# Mutating a minibinder against the ribonuclease VapC

The target was the ribonuclease VapC from Streptosporangiaceae, or possibly one domain of it: MNSRTPRTPYLFDVSVLTEIARGDADLIRLVQRWDADHQPMVLPALAMTGASLDARTAEADDLLGGLDLFDRVEIAPLAGADQALALATIMARTGLEAPDAHVAAIADAAVLPILTLDRAKWEEASRAVEEPFHIREIDDSPGE

The starting design was a 90-residue minibinder: MSRAERLVDAYDEAYLALLRERYGSGEDVDYGEVVAPAREVIEDLSPEEVYEIGDEAIEIMAEANGWDDDEKRFYRRALRLVLDELLAER

Predicted structure:
């Protein structure tokens, strides 16, 4: 019997997207490898907004926009009243700003692991919600 | 091949289709066609039997991947999103 490993999408948070926008070569190579390996990736639209505002260069915006060219990357929009109100509920409950809250709302509703460089943020946010977030922390240390 | 094994095999595509339907751009995914294999596994089962087969599928995946109880609970929630949608379509 073959191994049965689900290909649950990785949900990128603001911390990961910001470092990609700043040109982190190791993270960009990981996205390329995941795309080649058919690993689905979900990028919340407001997390993209948050990363653009963090990096604030035309080069960062080019890198962020370029992510949409990968076959396995899907930009998740904030669409419709139900998602807008779910976002508001998460913001009120957790105190997260809208870019992080969009990540949280999708992770909660779609049951996705959050791909992050900032485990502590999501551990703290998990205290405010009924089901703790499933955190997938990236080790971005050089030379490992 | 058992029903639970068939569900494990059909799970990824059904879950991805559901995510694109609810949270994606809506591009060119024939949701009904993509979820058909998962639907066929369970279409003749009662809701109680569907959830029993789902739990068996989680055990198969957990054994294959070495999941602890928290991981099993997480993926059970994810699988149940798909199963709940398929049951609601009835």
């Amino acid at each position: 019997m073959n191994s049965r490993t689900p290909r649950t999408p990785y949900l990128f948070d603001v911390s990961v997207l910001t470092e990609i926008a700043r040109g982190d070569a190791d993270l960009i190579r990981l996205v390329q490898r995941w795309d080649a390996d058919h690993q689905p990736m979900v990028l919340p639209a407001l997390a993209m907004t948050g990363a653009s505002l963090d990096a604030r260069t035309a080069e960062a915006d080019d890198l962020l926009g370029g992510l949409d060219l990968f076959d396995r990357v899907e930009i998740a929009p904030l669409a419709g009243a139900d998602q807008a109100l779910a976002l508001a509920t998460i913001m009120a409950r957790t105190g997260l700003e809208a870019p992080d809250a969009h990540v949280a709302a999708i992770a909660d509703a779609a049951v996705l692991p959050i791909l992050t460089l900032d485990r502590a943020k999501w551990e703290e946010a998990s205290r405010a919600v009924e089901e703790p977030f499933h955190i997938r922390e990236i080790d971005d240390s050089p030379g490992e | 091949m058992s029903r639970a094994e068939r569900l494990v095999d059909a799970y990824d595509e059904a879950y991805l289709a559901l995510l694109r339907e609810r949270y994606g751009s809506g591009e060119d995914v024939d949701y009904g066609e993509v979820v058909a294999p998962a639907r066929e596994v369970i279409e003749d089962l009662s809701p109680e039997e569907v959830y029993e087969i789902g739990d068996e599928a989680i055990e198969i995946m957990a054994e294959a991947n070495g999941w602890d109880d928290d991981e099993k609970r997480f993926y059970r929630r994810a699988l149940r999103l798909v199963l709940d949608e398929l049951l609601a379509e009835r």

The site had two main parts. The target's N-terminal loop, from Arg4 to Pro9, offered prolines, arginines and exposed backbone, while its Ala109 to Pro113 formed a largely nonpolar patch. The binder's helix 1 spanned both, helix 3 met the loop, and helix 4 covered the patch.

All structures and binding outcomes described here were computed, not measured. Each variant was built on and compared with the template, the best design up to that point. Residues belong to the binder unless assigned to the target.

## Leu19→Met, Phe74→Ala and Ala78→Trp

Leu19 lay against target Pro9 and Ala110, Phe74 against target Val111 to Pro113 and His134, and Ala78 against target Val111. The prediction for these three mutations was greatly reduced binding. No reliable binding mode emerged. Removing one large ring and adding another at a close contact may have spoiled the fit.

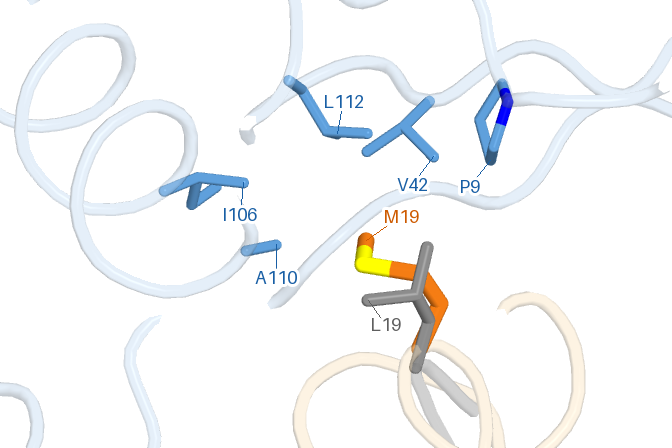
Leu19→Met near target Pro9, Ala110 and Leu112, with the old side chain gray, the new one orange and target residues blue. Each close-up shows one of several predicted models, with close polar atoms joined by dashes; the text follows the consensus of the predictions, so the two can differ.

## Val8→Glu and Tyr15→Met

Val8 touched target Arg4. Tyr15 met target Thr8, Pro9 and Leu112 and hydrogen-bonded to the backbone of target Ala110 and Val111. Predicted affinity turned out far lower. Both new residues only grazed the target. Methionine has no counterpart to the tyrosine hydroxyl, a plausible part of the cost.

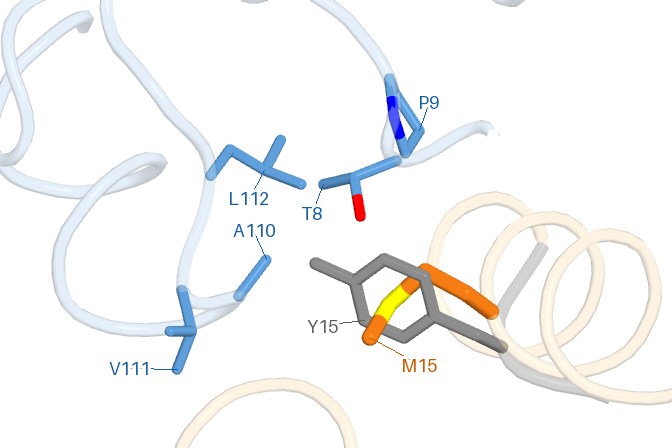
Tyr15→Met near target Pro9, Ala110 and Val111.

## Tyr11→Phe and Tyr23→Glu

Tyr11 rested on target Pro6, and Tyr23 on target Ala109 and Ala110. The variant was dropped, with far weaker modelled binding. Phe11 kept the proline contact, but Glu23 left the alanines and Ser25 lost its backbone hydrogen bond to target Glu74. A carboxylate probably suited this nonpolar surface poorly.

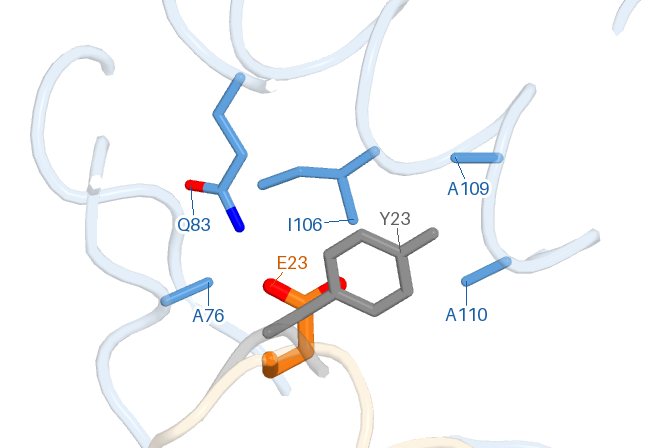
Tyr23→Glu near target Ala76, Ala109 and Ala110.

## Met1→Glu and Asp12→Ile

Met1 had no lasting contact, whereas Asp12 touched target Pro6 and Arg7 and hydrogen-bonded to the latter's backbone. The pair was predicted to reduce binding. Glu1 remained free, and Ile12 kept the packing without the bond, suggesting a need for a polar side chain there. The Ser25 backbone bond also disappeared.

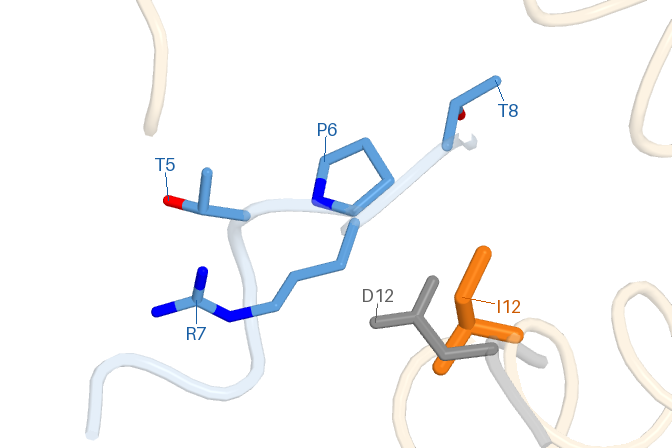
Asp12→Ile near target Pro6 and Arg7.

## Val8→Ala, Tyr23→Phe and Asn65→Gln

Val8 met target Arg4, and Tyr23 the target's two alanines. Asn65 hydrogen-bonded to target Thr5 and the backbone of target Arg4. Computed affinity proved far lower. Ala8 lost its packing, Phe23 kept only target Ala110, and Gln65 held only target Thr5. New salt bridges from Asp12 and Glu13 to target Arg7 apparently could not offset the combined losses.

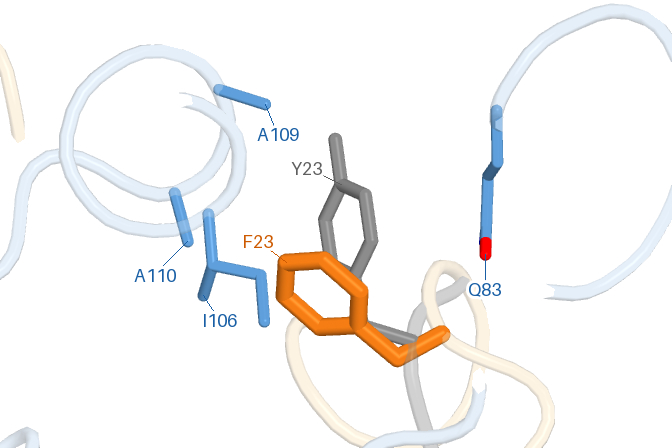
Tyr23→Phe near target Ala109 and Ala110.

## Asp12→Glu, Ala78→Leu and Leu81→Glu

Asp12 held the backbone of target Arg7, while Ala78 and Leu81 shared target Val111. This variant was set aside for weaker predicted binding. The binder shifted, Glu12 formed salt bridges with target Arg4 and Arg72, and neither Leu78 nor Glu81 kept a stable contact. Added bulk and charge may have dislodged helix 4 from the patch.

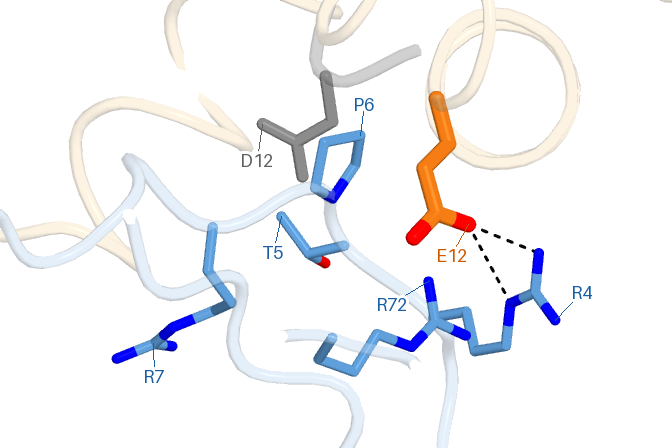
Asp12→Glu near target Arg4, Arg7 and Arg72.

## Asp12→Tyr and Leu16→Val

Asp12 bonded to the target's N-terminal loop, and Leu16 reached target Pro9 and Pro40. The calculation pointed to much reduced binding. Tyr12 packed against the loop without the backbone bond, Val16 scarcely reached either proline, and Tyr11 lost target Pro6. Either mutation could have loosened helix 1.

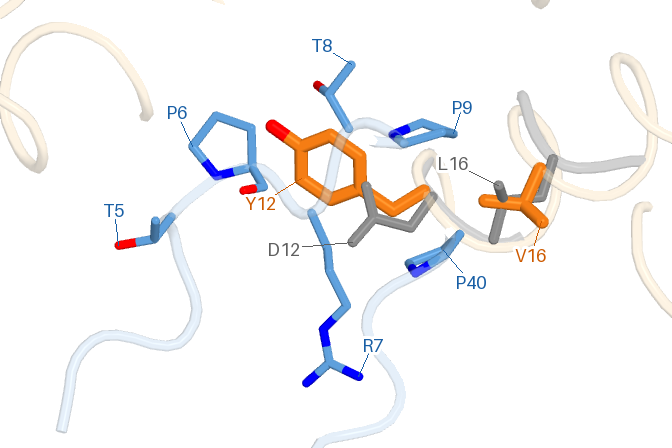
Asp12→Tyr and Leu16→Val near target Arg7, Pro9 and Pro40.

## Asp12→Glu, Met61→Ile and Leu81→Tyr

Asp12 and Met61 both touched target Pro6, and Leu81 covered target Ala110 and Val111. Modelled affinity came out lower. Ile61 retained the proline, and Tyr81 only the alanine. Glu12 paired with the charge of target Arg7 in place of its backbone, perhaps being too long for the original bond. Asn65 also lost its bond to the target backbone.

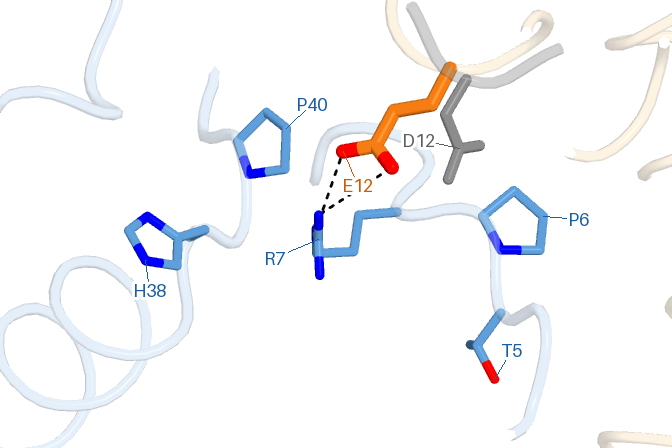
Asp12→Glu near target Pro6, Arg7 and Pro40.

## Tyr11→Phe and Gly24→Arg

Tyr11 lay on target Pro6, while Gly24, in a loop, brushed target Glu74 and Pro77. Expected to bind less well, the variant was discarded. Phe11 kept its contact and Arg24 found no steady partner, while Leu16, Tyr23 and Ser25 lost interactions. Replacing the flexible glycine may have disturbed the turn, though the missing hydroxyl could also have mattered.

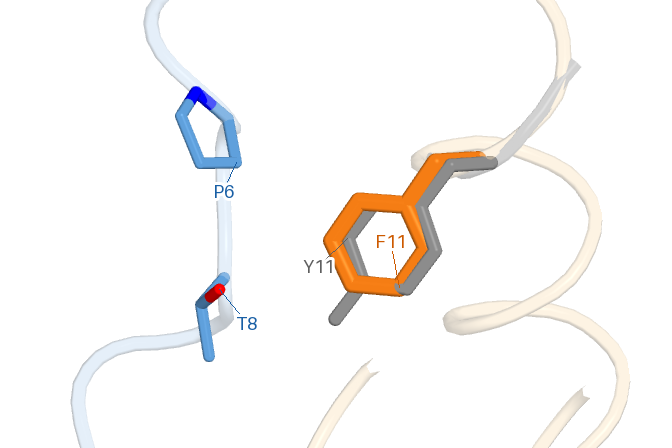
Tyr11→Phe near target Pro6 and Thr8.

## Asp12→Ser, Tyr23→Phe and Tyr75→His

Asp12 bonded to the backbone of target Arg7, Tyr23 covered target Ala109 and Ala110, and Tyr75 touched target Pro6. The prediction was enhanced binding, and this variant became the template.

Ser12 preserved the backbone bond and Phe23 both alanine contacts, while His75 only skimmed the target loop. Glu13 gained a salt bridge with target Arg7, possibly because the neighbouring carboxylate had gone. No single mutation could be credited.

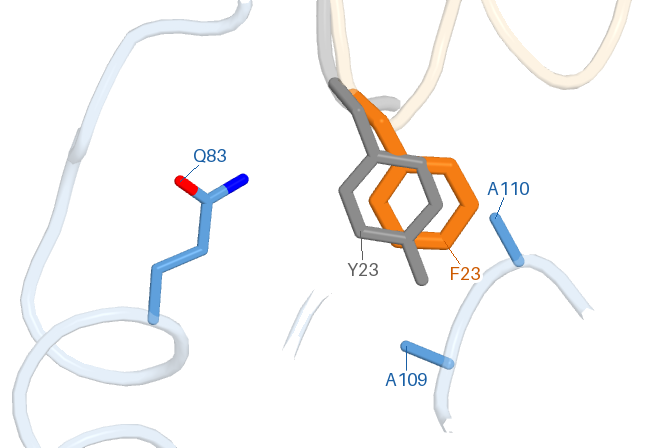
Tyr23→Phe near target Gln83, Ala109 and Ala110.

## Asp9→Glu and Glu71→Asp

In the new template, Asp9 lightly touched target Ser3, as Glu71 did target His134. Predicted affinity was essentially unchanged, and the template stayed. Glu9 remained marginal, and Asp71 hydrogen-bonded to target His134. Such a peripheral bond may have offered little over a bond to water.

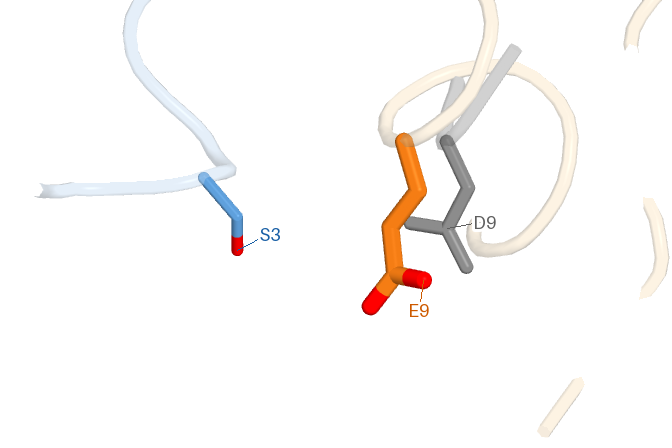
Asp9→Glu near target Ser3.

## Glu5→Pro, Tyr15→His and Arg73→Gln

Glu5 and Arg73 formed salt bridges with target Arg4 and Glu131, respectively, and Tyr15 bonded to the backbone of target Ala110 and Val111. With no clear gain or loss in modelled binding, the variant was not adopted. Both bridges disappeared, but His15 kept the bond to target Ala110, and Phe23 gained target Ile106. Histidine thus seemed a workable substitute for tyrosine as a hydrogen-bonding ring.

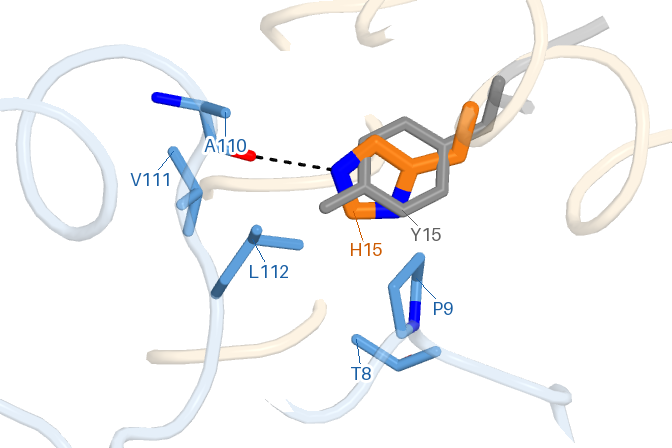
Tyr15→His near target Ala110, Val111 and Leu112.

## Arg22→Ala and Arg77→Glu

Arg22 hydrogen-bonded through its backbone to target Gln83, and Arg77 lay against target Val111 and Glu131. These mutations were predicted to reduce binding sharply. The binder could not be placed with confidence, so no new contacts explained the result. Repulsion between Glu77 and target Glu131 was one possibility.

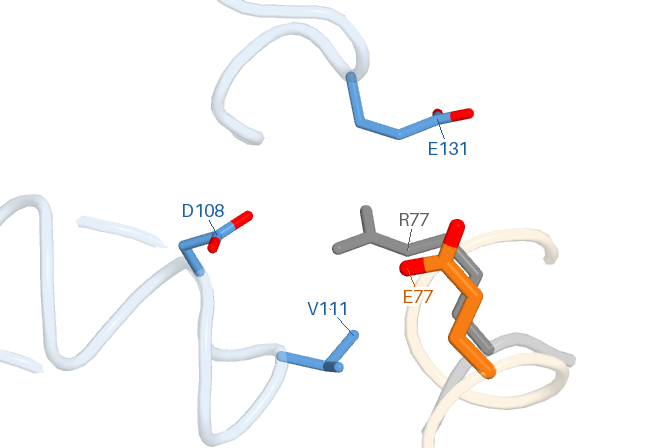
Arg77→Glu, laid onto the template's pose, near target Asp108, Val111 and Glu131.

## Arg22→Gln and Ala78→Val

Arg22 made its backbone bond to target Gln83, and Ala78 sat against target Val111. Computed affinity turned out far lower. The binder moved, Gln22 merely grazed target Ala110, Val78 had no lasting contact, and Ser12 and Glu13 lost their bonds to target Arg7. A branched residue may not have fitted at position 78, although its effect was not isolated.

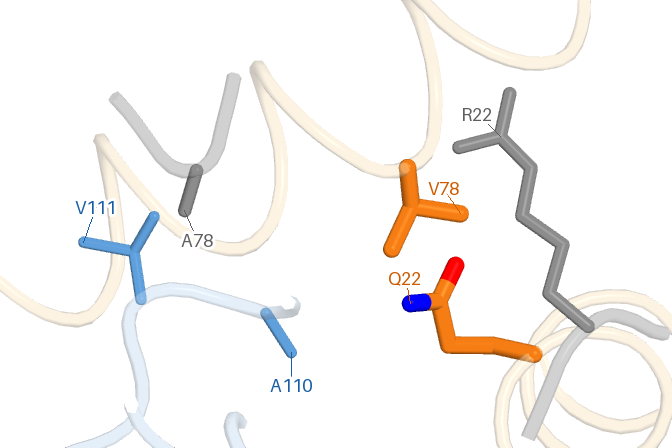
Arg22→Gln and Ala78→Val near target Ala110 and Val111.

## Tyr15→His and Leu19→Val

Besides bonding to the target backbone, Tyr15 touched target Thr8 and Leu112. Leu19 met target Pro9 and Ala110. Predicted to bind better, the variant was kept as the template.

His15 bonded to the backbone of target Ala110, and Val19 took over the contact with target Leu112. The gain came although Glu13 lost its salt bridge and Leu16 left target Pro9. The two smaller residues, a helical turn apart, may have fitted the patch better together. Tyr15→His had brought no net gain with other partners, which hinted at a role for Val19 without proving it.

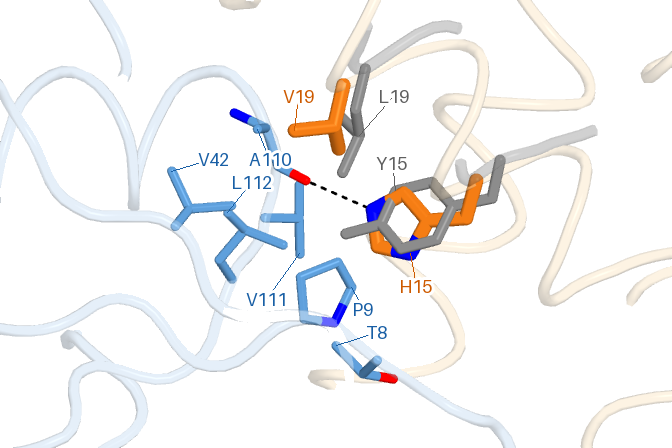
Tyr15→His and Leu19→Val near target Pro9, Ala110 and Leu112.

## Ser12→Asp and Glu89→Gln

Ser12 bonded to the backbone of target Arg7, and Glu89 had no stable contact. The prediction was little effect on binding, so the template stood. Asp12 made the same bond and also touched target Pro6, while Gln89 stayed free. The bond seemed to matter more than the charge at position 12.

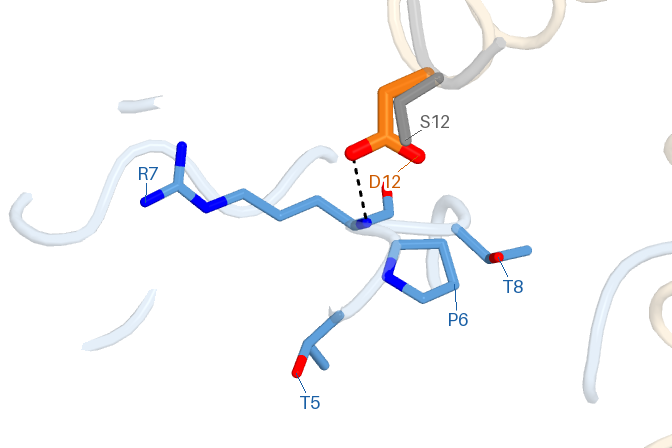
Ser12→Asp near target Pro6 and Arg7.

## Arg22→Asn, Phe23→Trp and Asn65→His

Arg22 and Phe23 met target Gln83, Phe23 also covered the target's alanine pair, and Asn65 bonded to target Arg4 and Thr5. Modelled affinity fell steeply. Asn22 preserved the backbone bond, and Trp23 exchanged target Ala110 for Ile106. His65 lost steady contact, and Glu5 and Ala64 released target Arg4, so a looser hold on the target loop plausibly contributed.

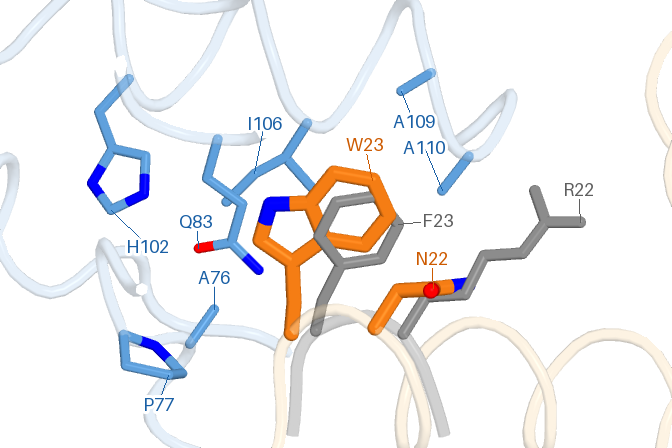
Phe23→Trp and Arg22→Asn near target Gln83, Ile106 and Ala109.

## Glu5→Ala, Ser25→Ala and Ala78→Ser

Glu5 paired with target Arg4, the Ser25 backbone bonded to target Glu74, and Ala78 touched target Val111. The variant was dropped, its predicted binding being weaker. Ala25 kept the bond and added target Pro77, and Ser78 still met the valine, but Ala5 could form no salt bridge. That loss, or a hydroxyl against a nonpolar surface, may have been responsible.

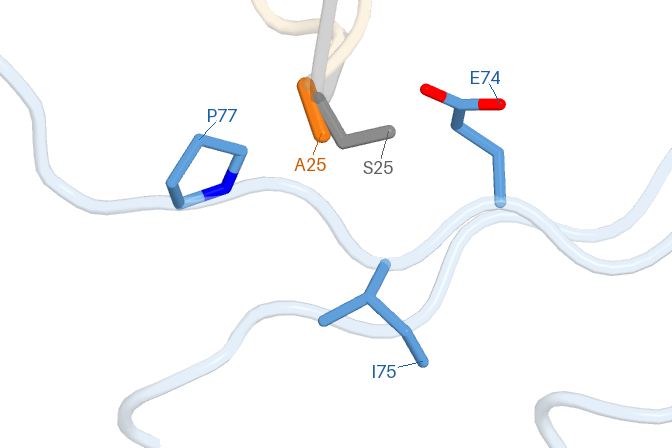
Ser25→Ala near target Glu74, Ile75 and Pro77.

## Glu27→Lys, Glu71→Gln and Arg77→Tyr

Glu27 had no steady partner, Glu71 brushed target His134, and Arg77 lay on target Val111 and Glu131. The calculation indicated reduced binding. Lys27 gained a salt bridge with target Asp68 and a bond to the backbone of target Val73, while Gln71 and Tyr77 kept the old contacts. These contacts did not explain the decline, though the lost positive charge near target Glu131 might have mattered.

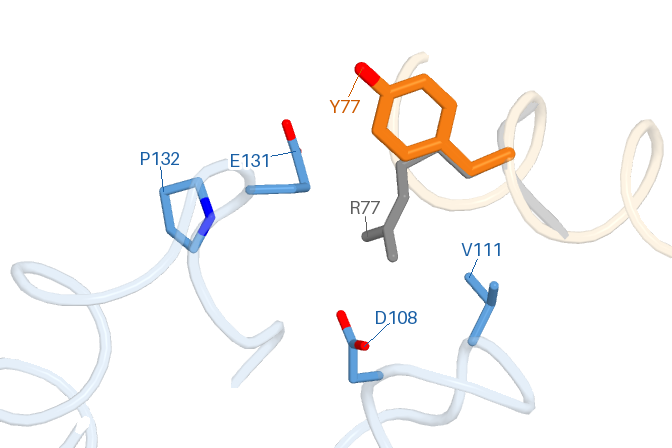
Arg77→Tyr near target Asp108, Val111 and Glu131.

## The final design

The best design overall carried Asp12→Ser, Tyr15→His, Leu19→Val, Tyr23→Phe and Tyr75→His: MSRAERLVDAYSEAHLALVRERFGSGEDVDYGEVVAPAREVIEDLSPEEVYEIGDEAIEIMAEANGWDDDEKRFHRRALRLVLDELLAER

Its interface was modelled with confidence, and it was predicted to bind far better than the starting design.

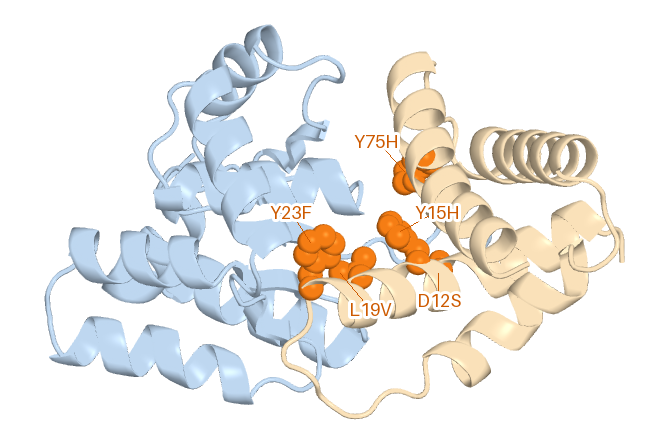
The final complex, with the target pale blue, the binder pale orange and side chains that differ from the start as orange spheres.

## What the target wants from a binder

Along the target's N-terminal loop, the predictions favored short polar side chains that bonded to its backbone: serine or aspartate at binder position 12, and asparagine at 65. Val8, Tyr11, Met61 and Trp67 supplied the surrounding packing, and Glu5 paired with target Arg4.

At the nonpolar patch, they favored a hydrogen-bonding ring at 15, best as histidine combined with Val19, and an aromatic residue such as phenylalanine at 23. Phe74, a small Ala78 and Leu81 completed the cover. At the edges, Leu16 met target Pro40, Arg73 and Arg77 lay by target Glu131, and the backbones of Arg22 and Ser25 bonded to target Gln83 and Glu74.

Because mutations always came in groups, the cautions remain inferences. The predictions disfavored variants with larger residues at 12, 65 or 78, carboxylates at 23 or 81, or replacements of Arg22 or Arg77. New salt bridges generally did not rescue designs that had given up close packing or the bonds to the backbone of the target's N-terminal loop.